# Fitting a helical minibinder to a bacterial alanine racemase domain protein

The target is a bacterial protein annotated as an alanine racemase N-terminal domain-containing protein, and the sequence here may be just one domain of it.

Target sequence: MPVYLDPQSLGLQPQTIIEEIDCNTIAIVIHRKSRIIMADGKKILAKAEKITNALPDRKVILKTSAPVCRKTLQYLAVNGIEISNY

The binder starts as this 94-residue design: DYQVLAVVLILKPIFKAVVKMEGKISLATGQSIARRLRRAVIRLAKRNPKLDVIAAELQHLLDAESESEFFDTAREFVEWLQEEEVKVKQEINN

A model of the two together, with the target as the first chain:
Amino acid sequence: MPVYLDPQSLGLQPQTIIEEIDCNTIAIVIHRKSRIIMADGKKILAKAEKITNALPDRKVILKTSAPVCRKTLQYLAVNGIEISNY
Amino acid sequence: DYQVLAVVLILKPIFKAVVKMEGKISLATGQSIARRLRRAVIRLAKRNPKLDVIAAELQHLLDAESESEFFDTAREFVEWLQEEEVKVKQEINN
């Protein structure tokens, strides 16, 4: 069963979906049909920084059903955000 | 699907023109164009759900918070339309 964290406790908007994957890894979850574009990537990185500030020992990944633009994938990877595409 | 191709072929030159208008039209004007086109696509999607993805991609333009973001997003949308055109033509030819 998935374990979800309270996004507001991490300084994030209430609609943000944050899943604890395991004791070391937290995922920002985005379930949608439209692509993850560069504007999304910048927002995801900002959210990841807030999570890291609150939980500095945790790795942050993006867990998404959406296609990810190549440029956005590279941007997230360079900034340390791995993508789990389901 | 010929209707998906037709919509892609109509939208692509429109948004190429929108991209060329950077610095000449406001965010509100660009979003008005995108909103009208998205509403038209949604109406068509009632009979052809394959068009739903095009409506979803158009929403990115409405979500833009600045002129810079809008036109960057419009360029990305044109690139996506070019890719979709190729894919749909291949599907029709097979």
């Amino acid at each position: 069963m998935p374990v979800y964290l309270d996004p507001q406790s991490l300084g994030l908007q209430p609609q943000t979906i944050i899943e604890e994957i395991d004791c070391n890894t937290i995922a920002i979850v985005i379930h949608r049909k439209s692509r993850i574009i560069m504007a999304d990537g910048k927002k995801i990185l900002a959210k990841a920084e807030k999570i890291t500030n609150a939980l500095p020992d945790r790795k942050v990944i993006l867990k998404t059903s959406a296609p990810v633009c190549r440029k956005t994938l590279q941007y997230l990877a360079v900034n340390g955000i791995e993508i789990s595409n389901y | 699907d010929y209707q998906v191709l037709a919509v892609v072929l109509i939208l692509k030159p429109i948004f190429k023109a929108v991209v060329k208008m950077e610095g000449k039209i406001s965010l509100a004007t660009g979003q008005s164009i995108a909103r009208r086109l998205r509403r038209a696509v949604i109406r068509l999607a009632k009979r052809n759900p394959k068009l739903d993805v095009i409506a979803a991609e158009l929403q990115h333009l409405l979500d833009a918070e600045s002129e810079s973001e809008f036109f960057d997003t419009a360029r990305e949308f044109v690139e996506w339309l070019q890719e979709e055109e190729v894919k749909v033509k291949q599907e029709i030819n097979n």

The site on the target centres on a loop carrying R32, K33, S34, R35 and I37, which leads into a helix bearing M38, A39, D40 and K43. The stretch from C69 to T72 lies alongside. Positive charge is plentiful here, while I37, M38 and A39 offer a small hydrophobic patch. The binder faces this surface with its third and fourth helices.

All structures and binding effects described here are model predictions, and none is an experimental finding. Each candidate makes one or more swaps in the template, meaning the best design so far, and is compared with it.

## The face against target R35 and I37

Does the T73N/W80D candidate lose affinity for the target? Yes, the predicted loss is large. Both swaps sit on helix 4, where the binder's T73 only grazes target I37 and W80 rests against target R35. With the swaps, the binder has no reliable placement on the target. Aspartate could complement arginine's charge, but it lacks the broad ring that tryptophan lays against that side chain. This candidate alone cannot tell us which swap does the damage.

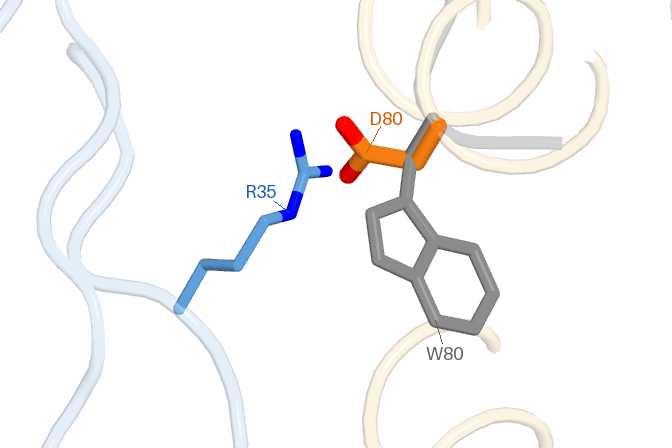
W80D laid onto the template's pose beside target R35, with the old side chain in gray, the new one in orange and the target in blue. Here and below, any dashes link polar atoms that lie close in one sampled model; only those that persist from model to model count as bonds in the text.

If H60N/E69T went into the binder, would the complex be more or less stable? Much less stable, by prediction. H60, on binder helix 3, hydrogen bonds to the backbone of target R35 and leans on I37, while E69, on helix 4, sits against target A39. Both replacements are polar but smaller, so they may fall short of those partners. No convincing pose emerges, and the two effects cannot be separated.

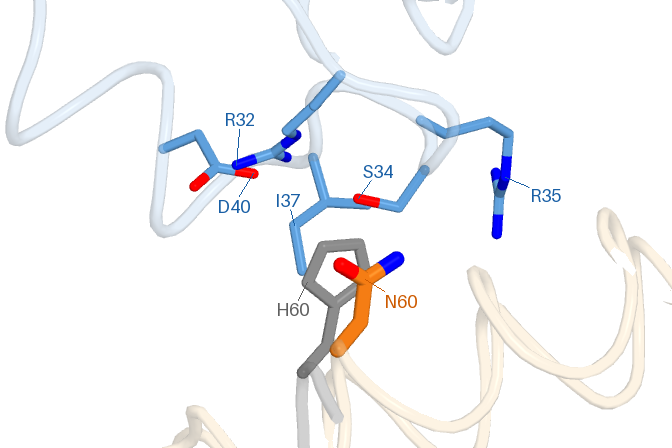
H60N with target residues R32, S34, R35, I37 and D40.

How is binding affected by H60E/E76Q? Negatively, and by a wide margin in the model. The binder again gives up H60, this time along with the charge of E76, a helix 4 residue that brushes target R35, I37, M38 and T72. The bound arrangement becomes uncertain. Glutamate at 60 might seem suited to a basic loop, but it has no ring, normally cannot donate a side-chain hydrogen bond, and would lie near target D40. Either swap could be responsible.

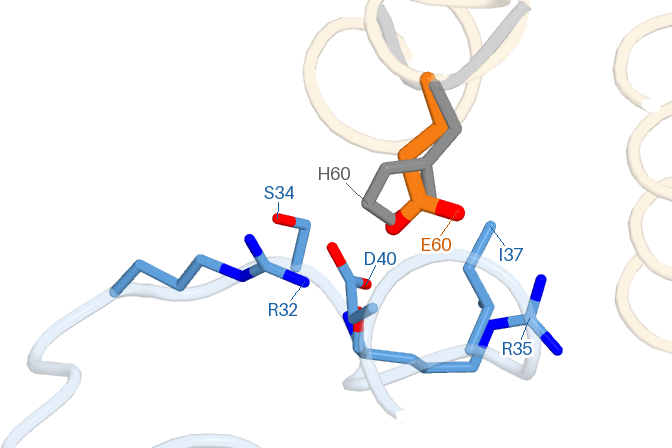
H60E laid onto the template's pose, with target R32, S34, R35, I37 and D40.

Suppose someone claims that E76M makes a better binder than the template. Should we agree? No, it is predicted to bind far worse. Methionine looks like a reasonable neighbour for target I37 and M38, yet the candidate finds no dependable pose. The light contacts of the binder's E76 hardly explain so large a drop. Its charge or its ability to accept hydrogen bonds may matter more than they suggest.

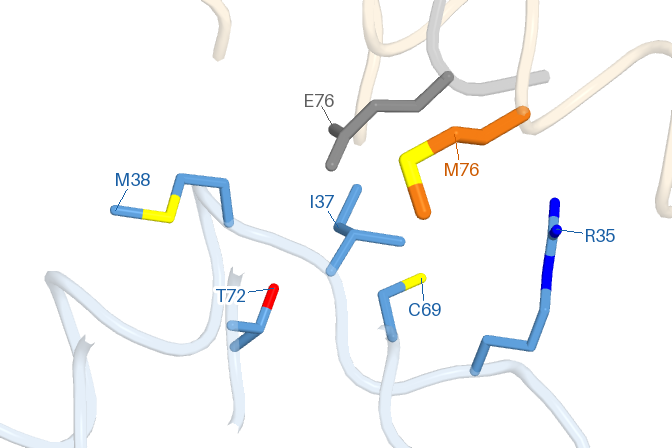
E76M with target residues R35, I37, M38, C69 and T72.

Is there any binding penalty from E57W? Yes, a heavy predicted penalty. On binder helix 3, E57 lies against target S34 and R35, hydrogen bonds to the R35 backbone and forms a salt bridge with its side chain. Tryptophan adds bulk but cannot reproduce that polar grip, which probably explains why the model can no longer place the binder with confidence.

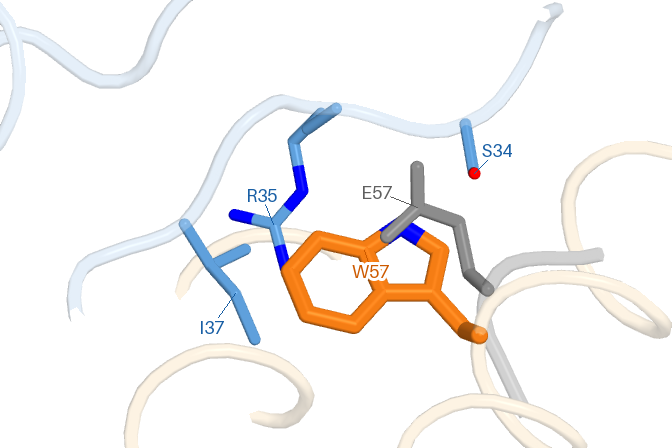
E57W laid onto the template's pose, with target S34, R35 and I37.

In which direction, if any, does F77V move binding? Steeply downward, in the prediction. F77, on binder helix 4, makes only glancing contact with target R35, so direct contacts say little about why the pose becomes unreliable. Valine is smaller and less comfortable in a helix, and one possibility is that the phenylalanine helps hold the binder's own helices in position.

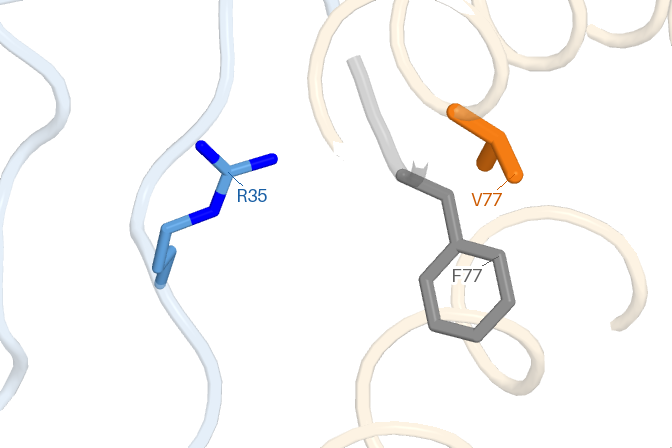
F77V beside target R35.

## Along helix 4

Does the E69Y candidate lose affinity? Yes, a great deal of predicted affinity is lost. The binder's E69 touches target A39, with the positively charged K43 nearby. Tyrosine offers more surface for packing but removes the negative charge, and no well-defined complex results. The ring may be too large, the charge may be needed, or both.

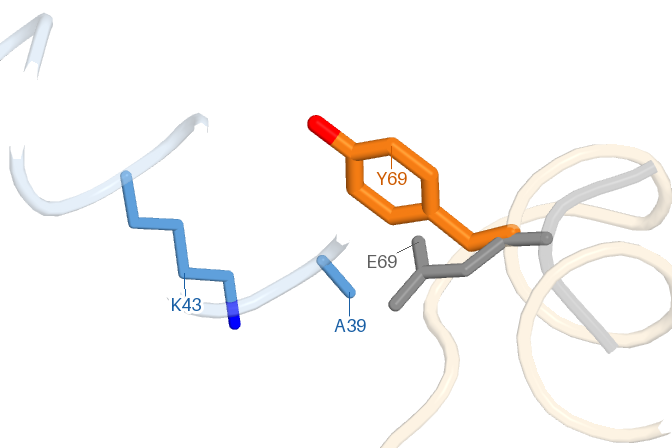
E69Y with target A39 and K43.

Would the complex be more or less stable with E69H in the binder? It is computed to be far less stable. Histidine is smaller than tyrosine, yet it too leaves the binder without a trustworthy pose against target A39. Threonine, tyrosine and histidine differ in shape but all lack glutamate's charge, which suggests that the acid matters here, although threonine appears only alongside another swap.

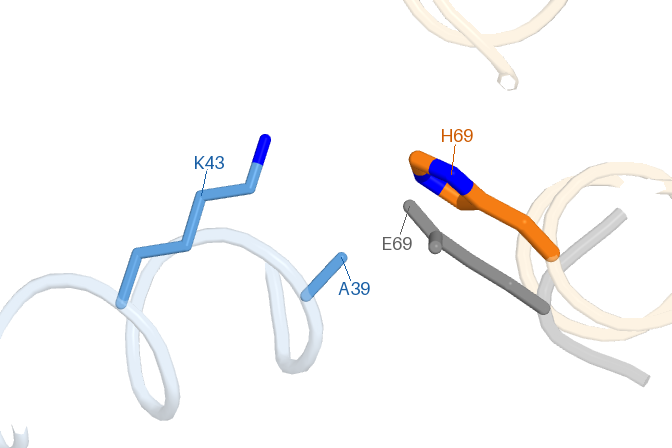
E69H with target A39 and K43.

How does W80L affect binding? Very negatively, according to the model. Leucine keeps binder position 80 hydrophobic but removes the flat ring that meets target R35, and the docking becomes uncertain. Arginine often lies favourably against aromatic rings, so a likely reading is that this spot needs tryptophan's size or aromatic face as well as its greasiness.

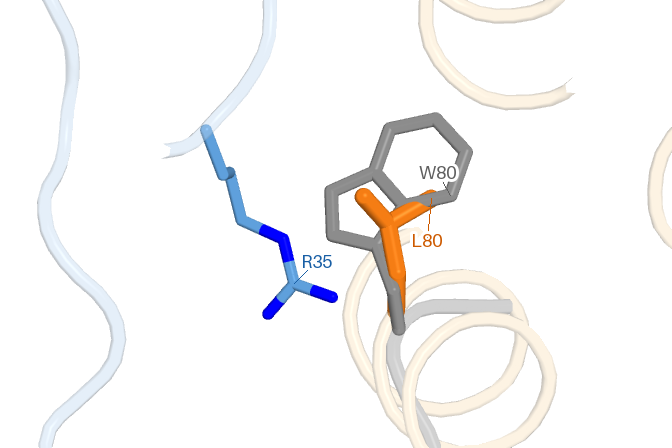
W80L beside target R35.

Would you agree that T73N alone makes a better binder than the template? The prediction agrees: it binds better. Where the binder's threonine only skims target I37, asparagine settles against it. Threonine branches close to the backbone, and asparagine's longer reach may allow the closer fit. The result also points to W80D as the harmful half of the earlier T73N/W80D pair. T73N joins the template.

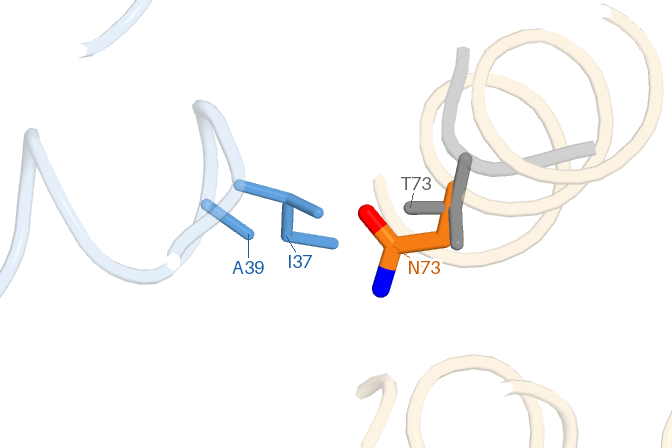
T73N with target I37 and A39.

## Away from the contact surface

Does L61F carry a binding penalty? None; the model gives it a bonus. Position 61 is on binder helix 3, next to H60, and neither leucine nor phenylalanine keeps up contact with the target. The contacts therefore do not explain the gain, though the larger ring might improve packing within the binder. L61F is carried forward with T73N.

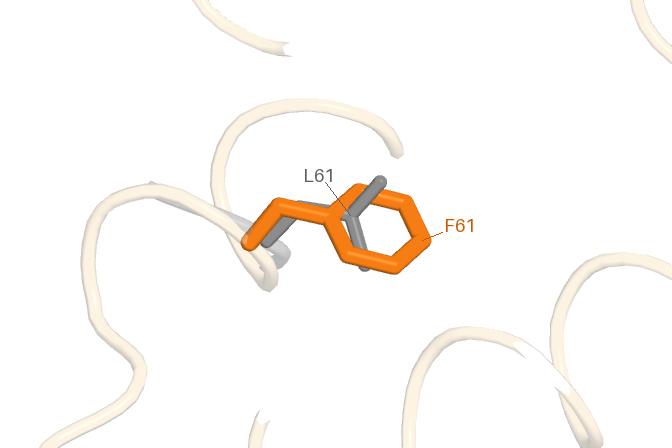
L61F, with no target residue close enough to draw.

Which way, if at all, does binding shift with P13A/Q90E? Upward: predicted binding improves. Binder position 13 is on helix 1 and position 90 is late in helix 4, and neither has a lasting target contact before or after. Alanine generally suits a helix better than proline, and an extra negative charge could favour a basic site from a distance. Both ideas are conjecture, and neither swap can take the credit alone. Both enter the template.

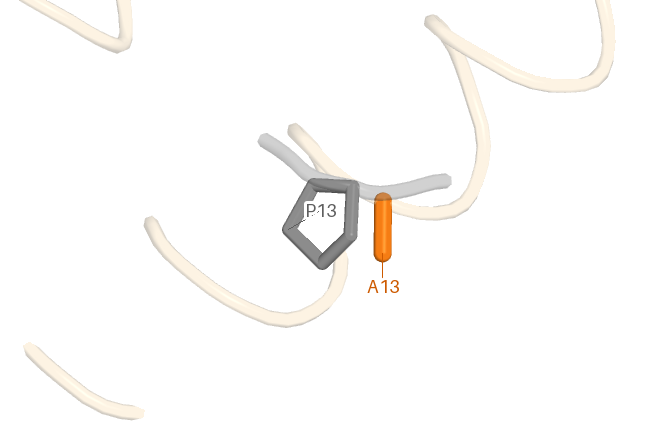
P13A, with no target residue near enough to appear.

## Across the target's loop and adjoining helix

Does the N73I/K89E candidate lose affinity for the target? Yes, predicted affinity falls. The binder's N73 contacts target I37, and isoleucine reaches both I37 and A39. Position 89, farther along helix 4, has no persistent target contact as either lysine or glutamate. Broader hydrophobic contact is evidently no guarantee of a better candidate, although the cost could come from either swap. The template keeps N73 and K89.

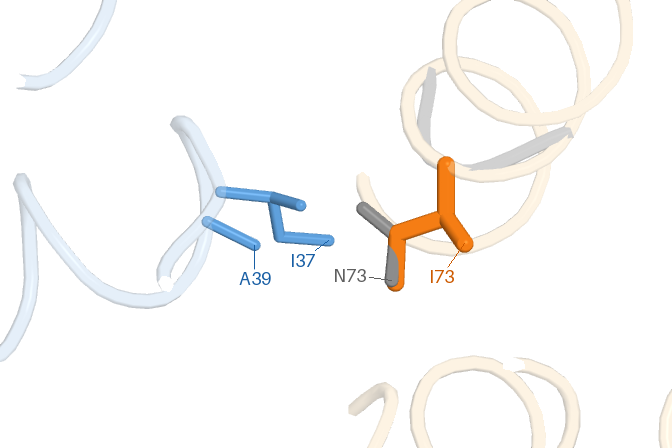
N73I with target I37 and A39.

If H60D/W80D went into the binder, would the complex gain or lose stability? It is expected to be far less stable. In the current template, H60 hydrogen bonds to target R32 as well as the R35 backbone and still rests on I37, while W80 covers R35. With aspartate at both positions, no credible pose remains. Added negative charge apparently cannot make up for the lost rings, even beside a loop this basic.

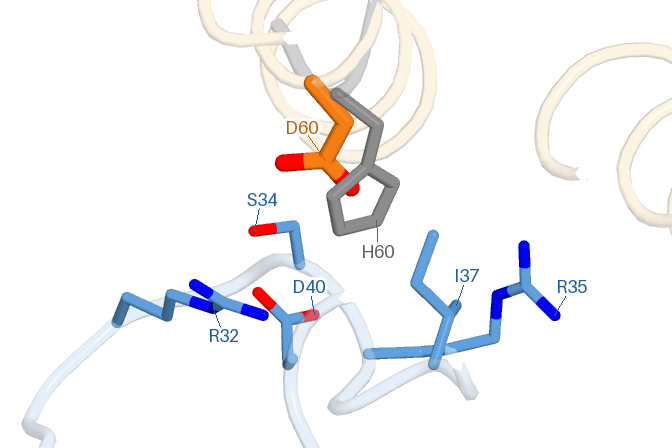
H60D laid onto the template's pose, with target R32, S34, R35, I37 and D40.

How is binding affected by H60M alone? Negatively, with a large predicted drop. Methionine could in principle cover target I37, but it cannot replace the histidine's hydrogen bonds to R32 and the R35 backbone, and the binder loses its defined placement. This swap isolates position 60. Together with the asparagine, glutamate and aspartate candidates, it suggests that the site favours histidine's combination of a flat ring and hydrogen bonding.

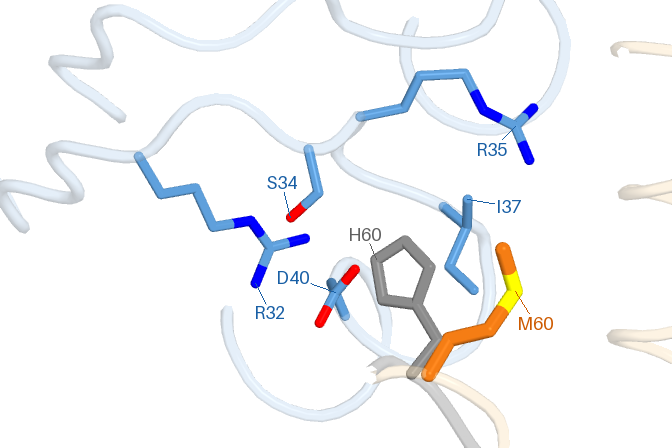
H60M with target residues R32, S34, R35, I37 and D40.

Is it fair to claim that D52L/E76Q improves on the template? No, its modelled binding is far worse. In this template D52, on binder helix 3, forms a salt bridge with target K33, and E76 lies against target M38 and hydrogen bonds to its backbone. The swaps remove both charges and leave the pose unresolved. Leucine cannot form the salt bridge, and glutamine may accept the hydrogen bond less strongly. E76Q never appears alone, so its share of the loss is unknown.

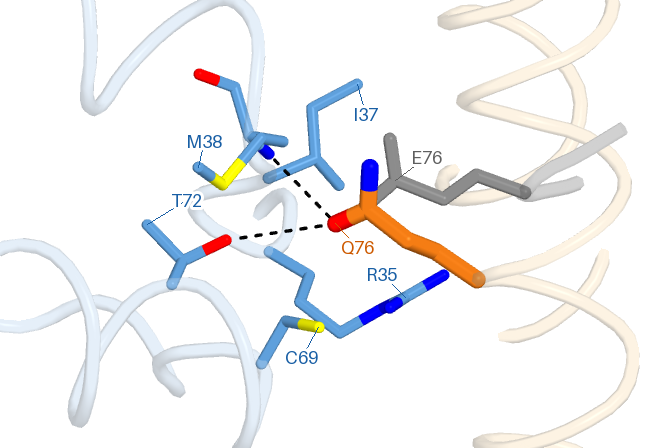
E76Q with target residues R35, I37, M38, C69 and T72.

## The whole interface

The best design carries P13A/L61F/T73N/Q90E. It is predicted to bind far better than the starting design, with a confidently modelled interface.

Final sequence: DYQVLAVVLILKAIFKAVVKMEGKISLATGQSIARRLRRAVIRLAKRNPKLDVIAAELQHFLDAESESEFFDNAREFVEWLQEEEVKVKEEINN

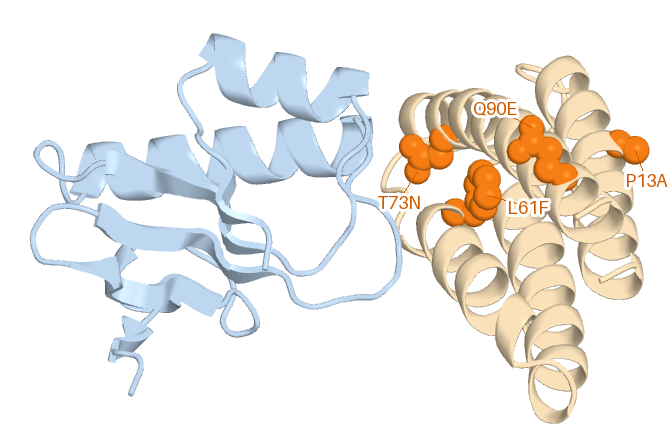
The final complex, with the target in pale blue, the binder in pale orange and side chains that differ from the start as orange spheres.

The predictions favour a binder that surrounds target R35 with three kinds of side chain: a glutamate at 57 for the salt bridge and a backbone hydrogen bond, a histidine at 60 that also reaches target R32 and I37, and a tryptophan at 80 for broad packing. Around these they favour acids, with binder D52 paired to target K33, E69 to K43, and E76 to the M38 backbone, though D52 is changed only as part of a pair.

Against target I37, the predictions prefer asparagine to threonine at binder position 73. They also favour phenylalanine at 61 and 77 and the A13/E90 pair, all with little or no direct contact, so positions off the interface deserve attention. The swaps to avoid are those that trade an interface acid for a hydrophobic or aromatic side chain, or give up the rings at 60, 77 and 80, even where the replacement's charge seems to complement the target.